Biochemist: The starting design is a 92-residue minibinder against an HTH merR-type domain-containing protein from Kibdelosporangium phytohabitans.

Target: MIDSQFTYTVSEVAEQSGVAASAIRFYEKHGIITGTRTSGNQRRFTEDAACRVKVARVAQRIGYKVAEIADLLDGLPNNPKTEDWQRLHDDLIKEAEKRIAEINAQLAALKTGDKLCELPGSPTLS

Starting design: SAVQKALQVIEQILLVLDHIRDTGKFGDEEIDFLQDFLRELREVADPSTAEATRRVGRILEHLARNRGSRRALRQARAQVAQVQADLERMLQ

The predicted pose of the binder on its target:
Amino acid sequence: MIDSQFTYTVSEVAEQSGVAASAIRFYEKHGIITGTRTSGNQRRFTEDAACRVKVARVAQRIGYKVAEIADLLDGLPNNPKTEDWQRLHDDLIKEAEKRIAEINAQLAALKTGDKLCELPGSPTLS
Amino acid sequence: SAVQKALQVIEQILLVLDHIRDTGKFGDEEIDFLQDFLRELREVADPSTAEATRRVGRILEHLARNRGSRRALRQARAQVAQVQADLERMLQ
Repeated sequence: MIDSQFTYTVSEVAEQSGVAASAIRFYEKHGIITGTRTSGNQRRFTEDAACRVKVARVAQRIGYKVAEIADLLDGLPNNPKTEDWQRLHDDLIKEAEKRIAEINAQLAALKTGDKLCELPGSPTLS
Repeated sequence: SAVQKALQVIEQILLVLDHIRDTGKFGDEEIDFLQDFLRELREVADPSTAEATRRVGRILEHLARNRGSRRALRQARAQVAQVQADLERMLQ
């Protein structure tokens, strides 16, 4: 069962997830995805590998460290279901919402009349 | 587009730089990853990204000569992020 699910190549995972092929080696090295080797010593990945990489890219942009991304994905069962992915997506949404709220708070502070510069406006010249 | 392909590689360079910062580990393996990404950046380069590609090369070469310097790492990270921002403006 599990061996029949290891069919995707490095190139296919990279293309499906929108990363450079060299990134797949980095992600595998750090436990973000897991592959197996064929009898011909070529790496093969499961169908969910591209999705794991996509999650890693989003988490990276939000500010997760590599080890945190690996821990996040390690919480998935071996054959993740829609519910498992939904929990991860909800966690990422909450983190992103937190960052948006922090930006909005700063914006609100700017809107209460604080000036970026205390200098008078440009003088009018004739 | 060549700019989008370059940005994909640069995103991974930033990931490695941030990983080095977070772990404090900057050995031969990290150099190998950065060299692989730089090679790929050169492979996807075209005239529109050639200068950005040369800039990243110079930044990473300087960093490799200064492995023990946290300042050099911060500078390299900031400089690569500036290259990223410059390329992103080209897409607008």

How does it sit?

Structural biologist: Every structure here is modelled, and every binding outcome is predicted rather than measured. The binder's first two helices form the interface. On helix 1, Leu15, Val16 and His19 gather around target Phe26, while Glu11 pairs with target Arg57 and Arg61. On helix 2, Glu29 and Asp36 form salt bridges, and Phe33, Phe37 and Glu40 line the target's stretch from Ala20 to Lys29. Each variant is built on, and compared with, the best design so far, which I call the reference.

Biochemist: Tell me whether L15A+F33V gains or loses affinity.

Structural biologist: It loses a great deal of predicted affinity. In the reference, Leu15 nestles among target Phe26, Tyr27, Gln60 and Val66, and Phe33 lies against target Arg25, Phe26 and Lys29. The variant has no reliable placement. Shrinking both probably removes too much nonpolar surface, though I can't apportion the blame.

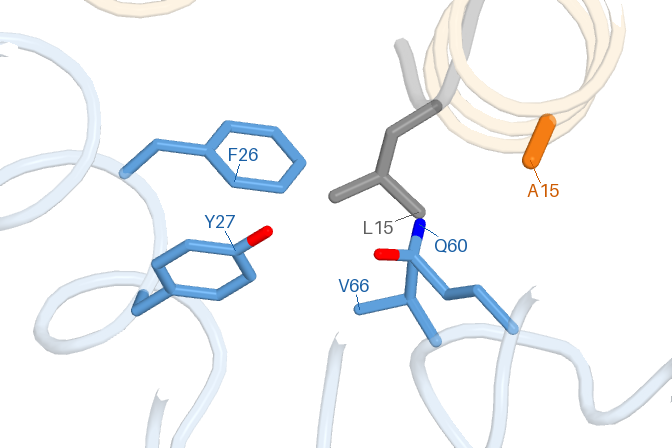
L15A beside target Phe26, Tyr27, Gln60 and Val66, with the old side chain gray, the new one orange and target residues blue. The close-ups each come from a single predicted structure, whose polar contacts are dashed; some don't hold up in repeat predictions, and the text doesn't count them.

Biochemist: Is V16A+E40M neutral for binding?

Structural biologist: No, it's predicted to be very detrimental. Ala16 scarcely reaches target Phe26. Met40 only grazes the target, and its side chain cannot replace glutamate's hydrogen bonds to target Ser22 and the backbone of Ala21 and Ser22. Either loss could matter.

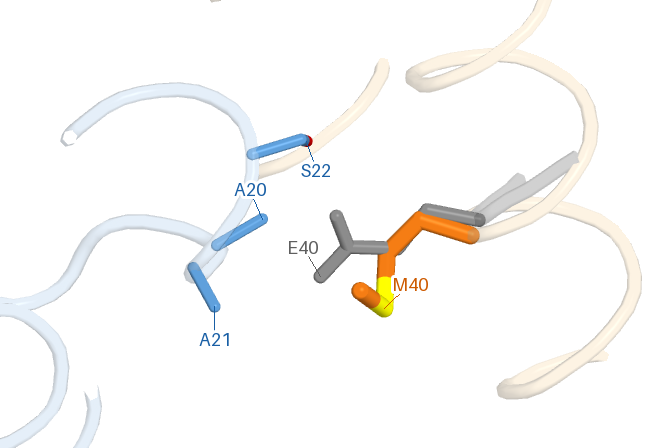
E40M beside target Ala20, Ala21 and Ser22.

Biochemist: Would I regret ordering E29Q+F37L?

Structural biologist: Not really; predicted binding is about the same, so the reference stays. Gln29 still touches target Lys29 without the salt bridge, and Leu37 covers target Ser22 and Ala23 as phenylalanine does. Neither that bridge nor that ring seems essential.

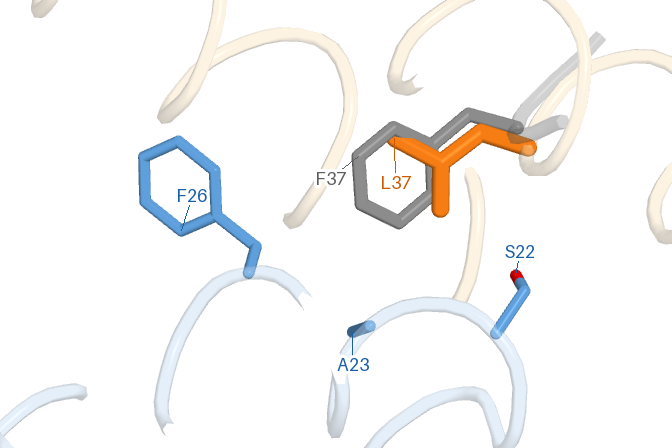
F37L beside target Ser22, Ala23 and Phe26.

Biochemist: Does V9L+F37K hold the target more tightly?

Structural biologist: Seemingly not; its modelled grip loosens sharply, and no clear binding mode emerges. Val9 on helix 1 only brushes target Ala20 in the reference. Leucine might crowd that spot, or Lys37 might bury a charge against target Ser22 and Ala23.

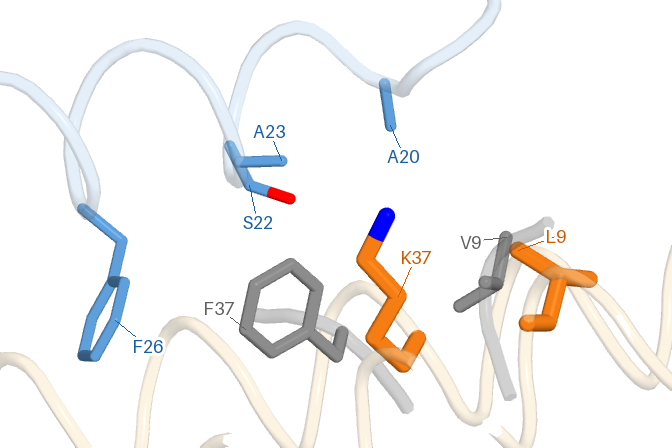
V9L+F37K beside target Ala20, Ser22, Ala23 and Phe26.

Biochemist: What is the impact of V9W on binding strength?

Structural biologist: Predicted strength decreases. Trp9 gains contact with the target's loop at Val19 and Ala20, but binder Glu40 loses its hydrogen bonds and binder Lys25 approaches the like-charged target Lys29. The bulky ring may shift the binder at the expense of better interactions.

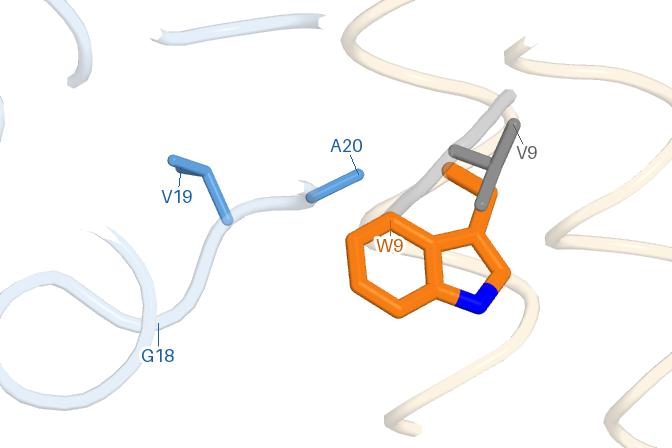
V9W beside target Gly18, Val19 and Ala20.

Biochemist: Is D22S tolerated without loss of affinity?

Structural biologist: Yes, with computed affinity essentially unchanged, though it isn't carried forward. Aspartate and serine at this helix 1 position both rest against target Lys65. There is no salt bridge to lose, which may explain why the charge is dispensable.

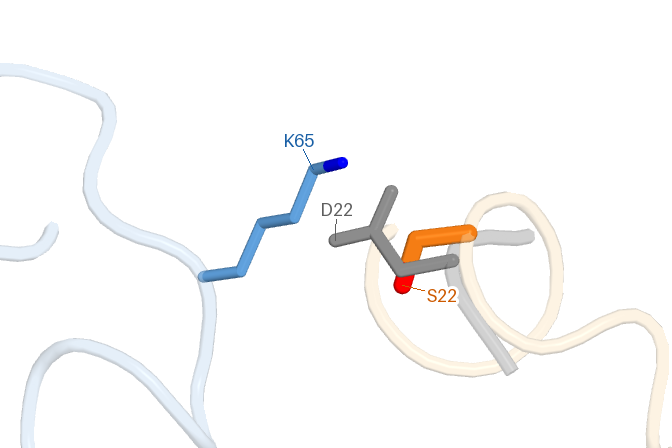
D22S beside target Lys65.

Biochemist: Does E29R gain or lose affinity?

Structural biologist: It loses affinity in the prediction. The salt bridge to target Lys29 gives way to two neighbouring positive charges. Since the variant carrying neutral Gln29 holds up, repulsion is a likelier cause than the missing bridge.

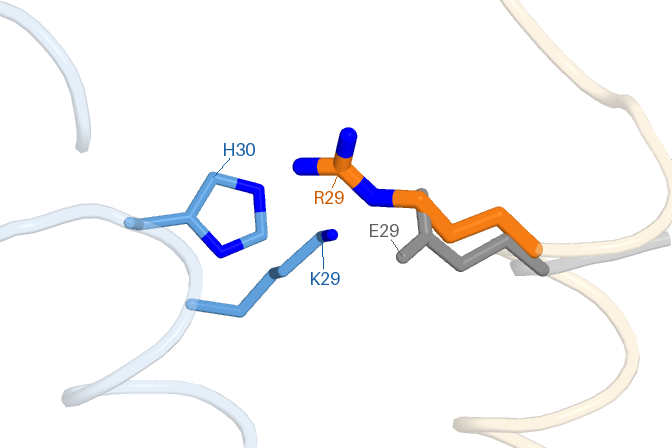
E29R beside target Lys29 and His30.

Biochemist: Is L15G+F37E a neutral change?

Structural biologist: No, it's computed to be highly detrimental, with no convincing complex. Glycine removes the side chain lying against target Phe26, Tyr27, Gln60 and Val66, and may loosen helix 1. Glu37 also puts a charge where a ring covers target Ala23. Their effects can't be separated.

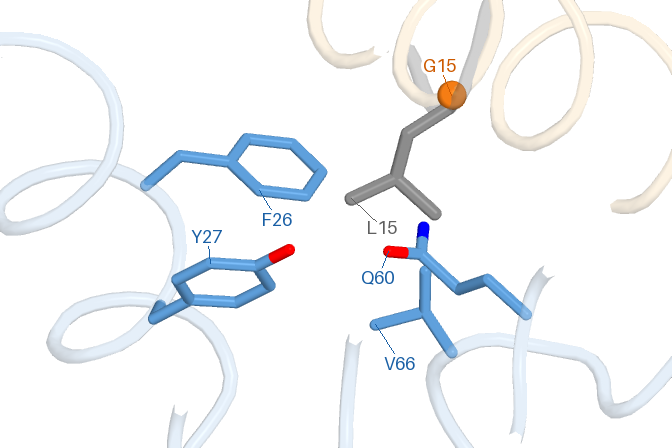
L15G beside target Phe26, Tyr27, Gln60 and Val66.

Biochemist: Is D22W+F33W something I'd regret ordering?

Structural biologist: Probably; predicted binding gets worse. Trp22 still meets target Lys65, while Trp33 trades target Arg25 for His30. Binder Leu15 also comes away from target Phe26 and Tyr27, suggesting that the added bulk disturbs the central packing.

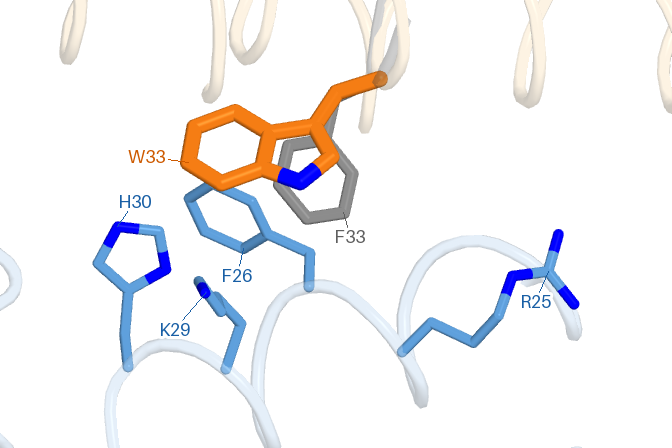
F33W beside target Arg25, Phe26, Lys29 and His30.

Biochemist: Does F33I+D36R hold on more tightly?

Structural biologist: Seemingly not; its predicted grip is far looser and its position uncertain. Asp36 normally pairs with target Arg25, so arginine there could turn attraction into repulsion. Losing the binder's ring beside target Phe26 may contribute.

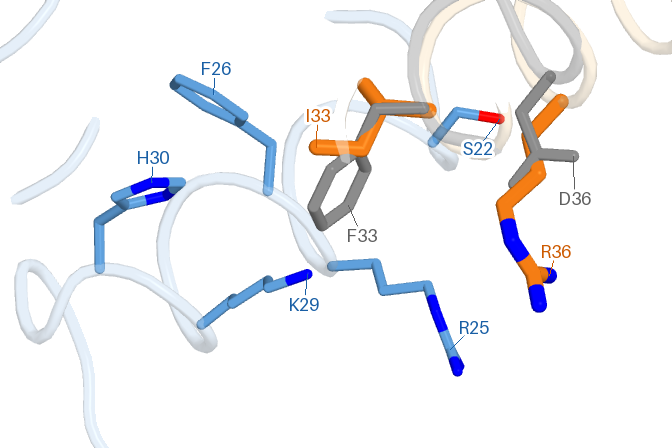
F33I+D36R beside target Ser22, Arg25, Phe26, Lys29 and His30.

Biochemist: How does Q8N+F33D affect binding strength?

Structural biologist: Computed strength is about the same, and the reference stays. On helix 1, Asn8 keeps glutamine's hydrogen bond to the target's Gly18 backbone and adds one to target Arg57. Asp33 leaves target Arg25, still touches Phe26 and forms a salt bridge with Lys29. These polar gains may offset the lost ring.

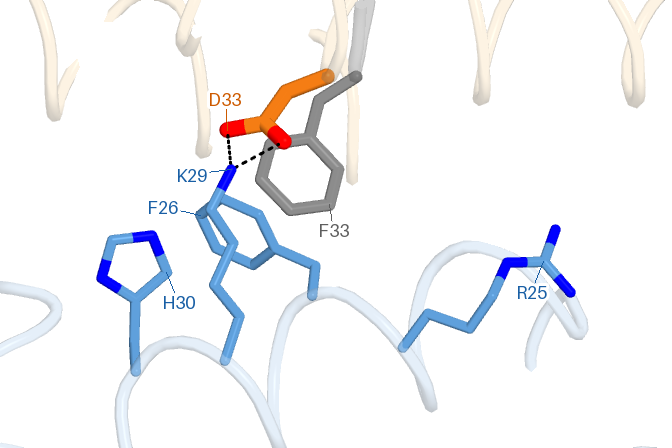
F33D beside target Arg25, Phe26, Lys29 and His30.

Biochemist: Is E29D+D36Y tolerated?

Structural biologist: No, much of the predicted affinity is lost, and the binder finds no dependable placement. The swaps alter the partners of target Lys29 and Arg25. Because the first bridge seems dispensable, I suspect the loss of Asp36, but no variant isolates it.

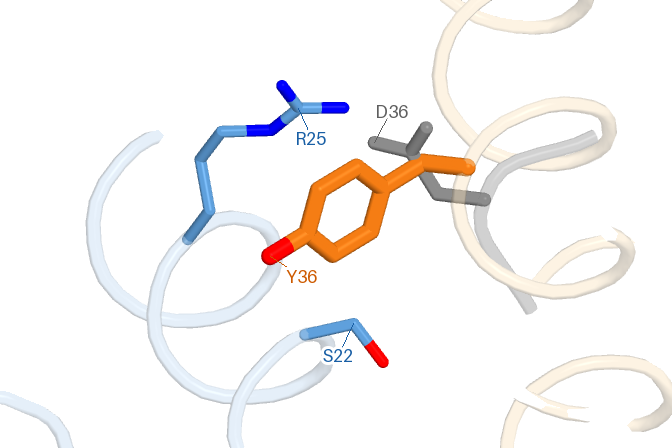
D36Y beside target Ser22 and Arg25.

Biochemist: Tell me whether I31D+E88Q gains or loses affinity.

Structural biologist: It gains predicted affinity and becomes the reference. Neither position 31 on helix 2 nor position 88 on helix 4 touches the target consistently, before or after. The contacts don't explain this gain.

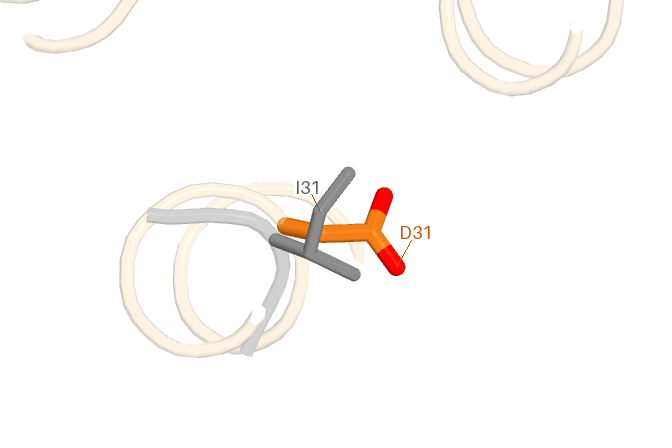
I31D, with no target residue close enough to be drawn.

Biochemist: Is E11Y+E40M neutral on that background?

Structural biologist: No, it's predicted to be severely detrimental, and the complex is poorly defined. Tyrosine can't reproduce Glu11's salt bridges to target Arg57 and Arg61, nor methionine Glu40's hydrogen bonds at target Ser22. Both Met40 variants fare badly, though each carries another swap.

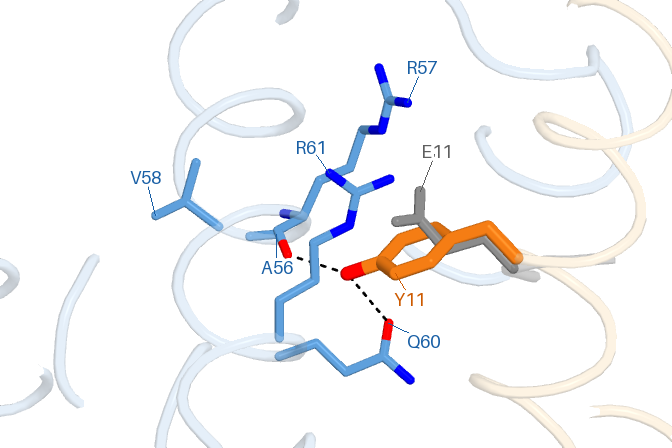
E11Y beside target Ala56, Arg57, Val58, Gln60 and Arg61.

Biochemist: Would I regret ordering Q12F+A81V?

Structural biologist: No, it improves predicted binding, and both swaps join the reference. Gln12 on helix 1 touches target Ala23 and hydrogen-bonds to Tyr27. Phe12 gives up that bond but spreads across target Val19, Ala23, Tyr27 and Arg57. Burying this surface plausibly helps, although Val81 on helix 4, which has no lasting target contact, could contribute indirectly.

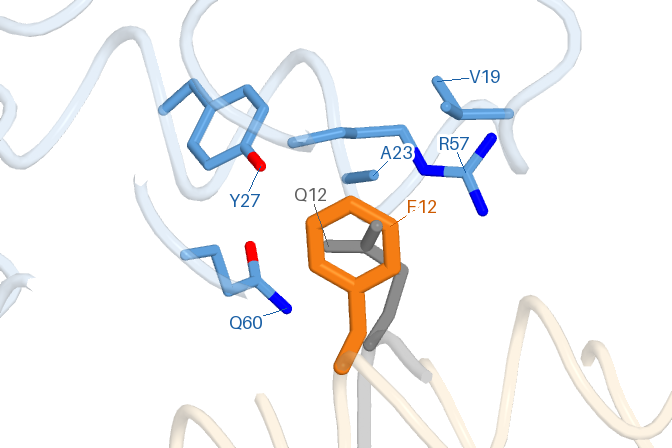
Q12F beside target Val19, Ala23, Tyr27, Arg57 and Gln60.

Biochemist: Does D22A+F37L grip the target more tightly?

Structural biologist: Seemingly not; its modelled grip loosens. Ala22 stays against target Lys65, but Leu37 keeps only target Ser22, losing Ala23 and Phe26. Binder Phe12 also moves from target Val19 and Arg57 toward Phe26. Leu37 is tolerated alongside E29Q in the starting design, so the changed background or Ala22 may make the difference.

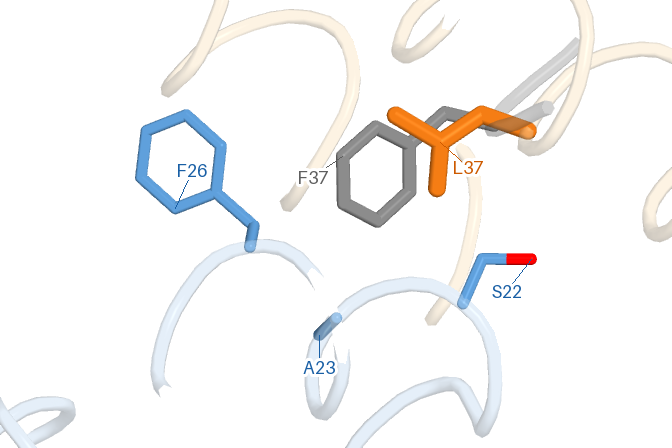
F37L beside target Ser22, Ala23 and Phe26.

Biochemist: Identify the impact of F37G on binding strength.

Structural biologist: Predicted strength increases, making this the reference. The ring against target Ser22, Ala23 and Phe26 is gone, and glycine merely skims Ser22. Binder Phe12 leaves target Val19, Tyr27 and Arg57 and reaches Ser22, while binder Gln8 and Val9 settle against target Gly18 and Ala20. Removing the ring may give helix 1 room to seat better.

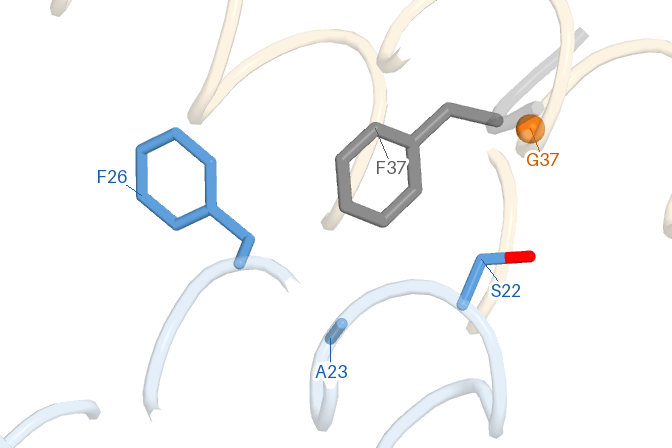
F37G beside target Ser22, Ala23 and Phe26.

Biochemist: Is L15V tolerated without loss of affinity?

Structural biologist: Yes, expected affinity is about the same, and the reference keeps leucine. Val15 loses target Tyr27 but retains Phe26 and Gln60, so a somewhat smaller hydrophobic side chain appears sufficient.

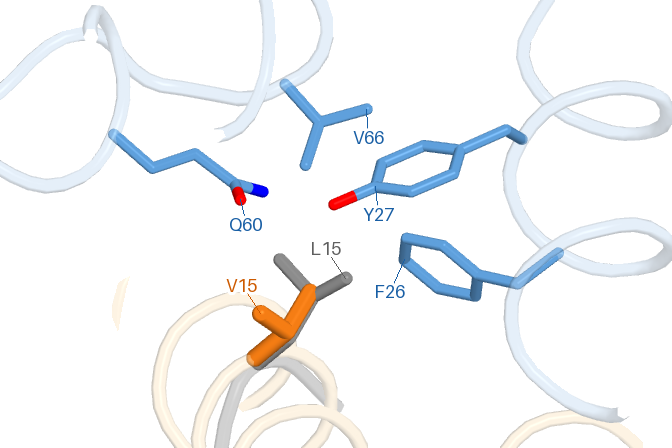
L15V beside target Phe26, Tyr27, Gln60 and Val66.

Biochemist: Which design comes out best overall?

Structural biologist: The one carrying Q12F+I31D+F37G+A81V+E88Q. It is predicted to bind far better than the start, with a confidently modelled interface.

Final design: SAVQKALQVIEFILLVLDHIRDTGKFGDEEDDFLQDGLRELREVADPSTAEATRRVGRILEHLARNRGSRRALRQARAQVVQVQADLQRMLQ

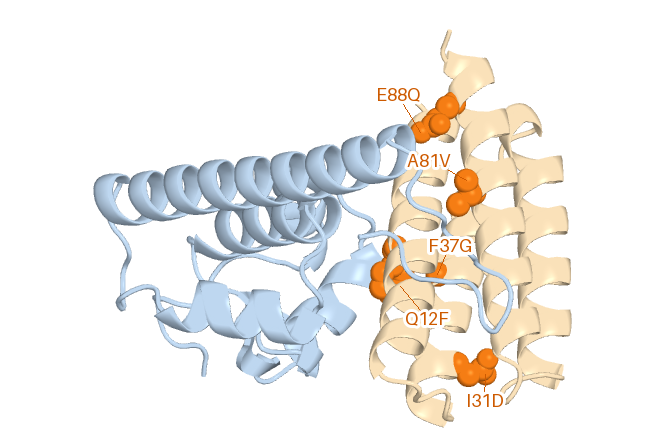
The whole final complex, with the target pale blue, the binder pale orange and side chains that differ from the start as orange spheres.

Biochemist: So what does this target want from a binder?

Structural biologist: The predictions favor a largely nonpolar centre around target Phe26, supplied by binder Phe12, Val16, His19, Phe33 and leucine or valine at 15. With Phe12 present, they prefer glycine to phenylalanine at 37.

Around that centre, they favor keeping the binder's acids: Glu11 for target Arg57 and Arg61, Asp36 for target Arg25, and Glu40 for hydrogen bonds at target Ala21 and Ser22. The evidence for each comes from paired swaps. The binder has more freedom at 22, which accepts serine, and in the combinations tried it accepts glutamine at 29 and aspartate at 33.

They disfavor arginine facing target Lys29 and tryptophan at binder position 9. Less certainly, because other swaps accompany them, they argue against alanine or glycine at 15, alanine at 16, valine, isoleucine or tryptophan at 33, and a charge at 37.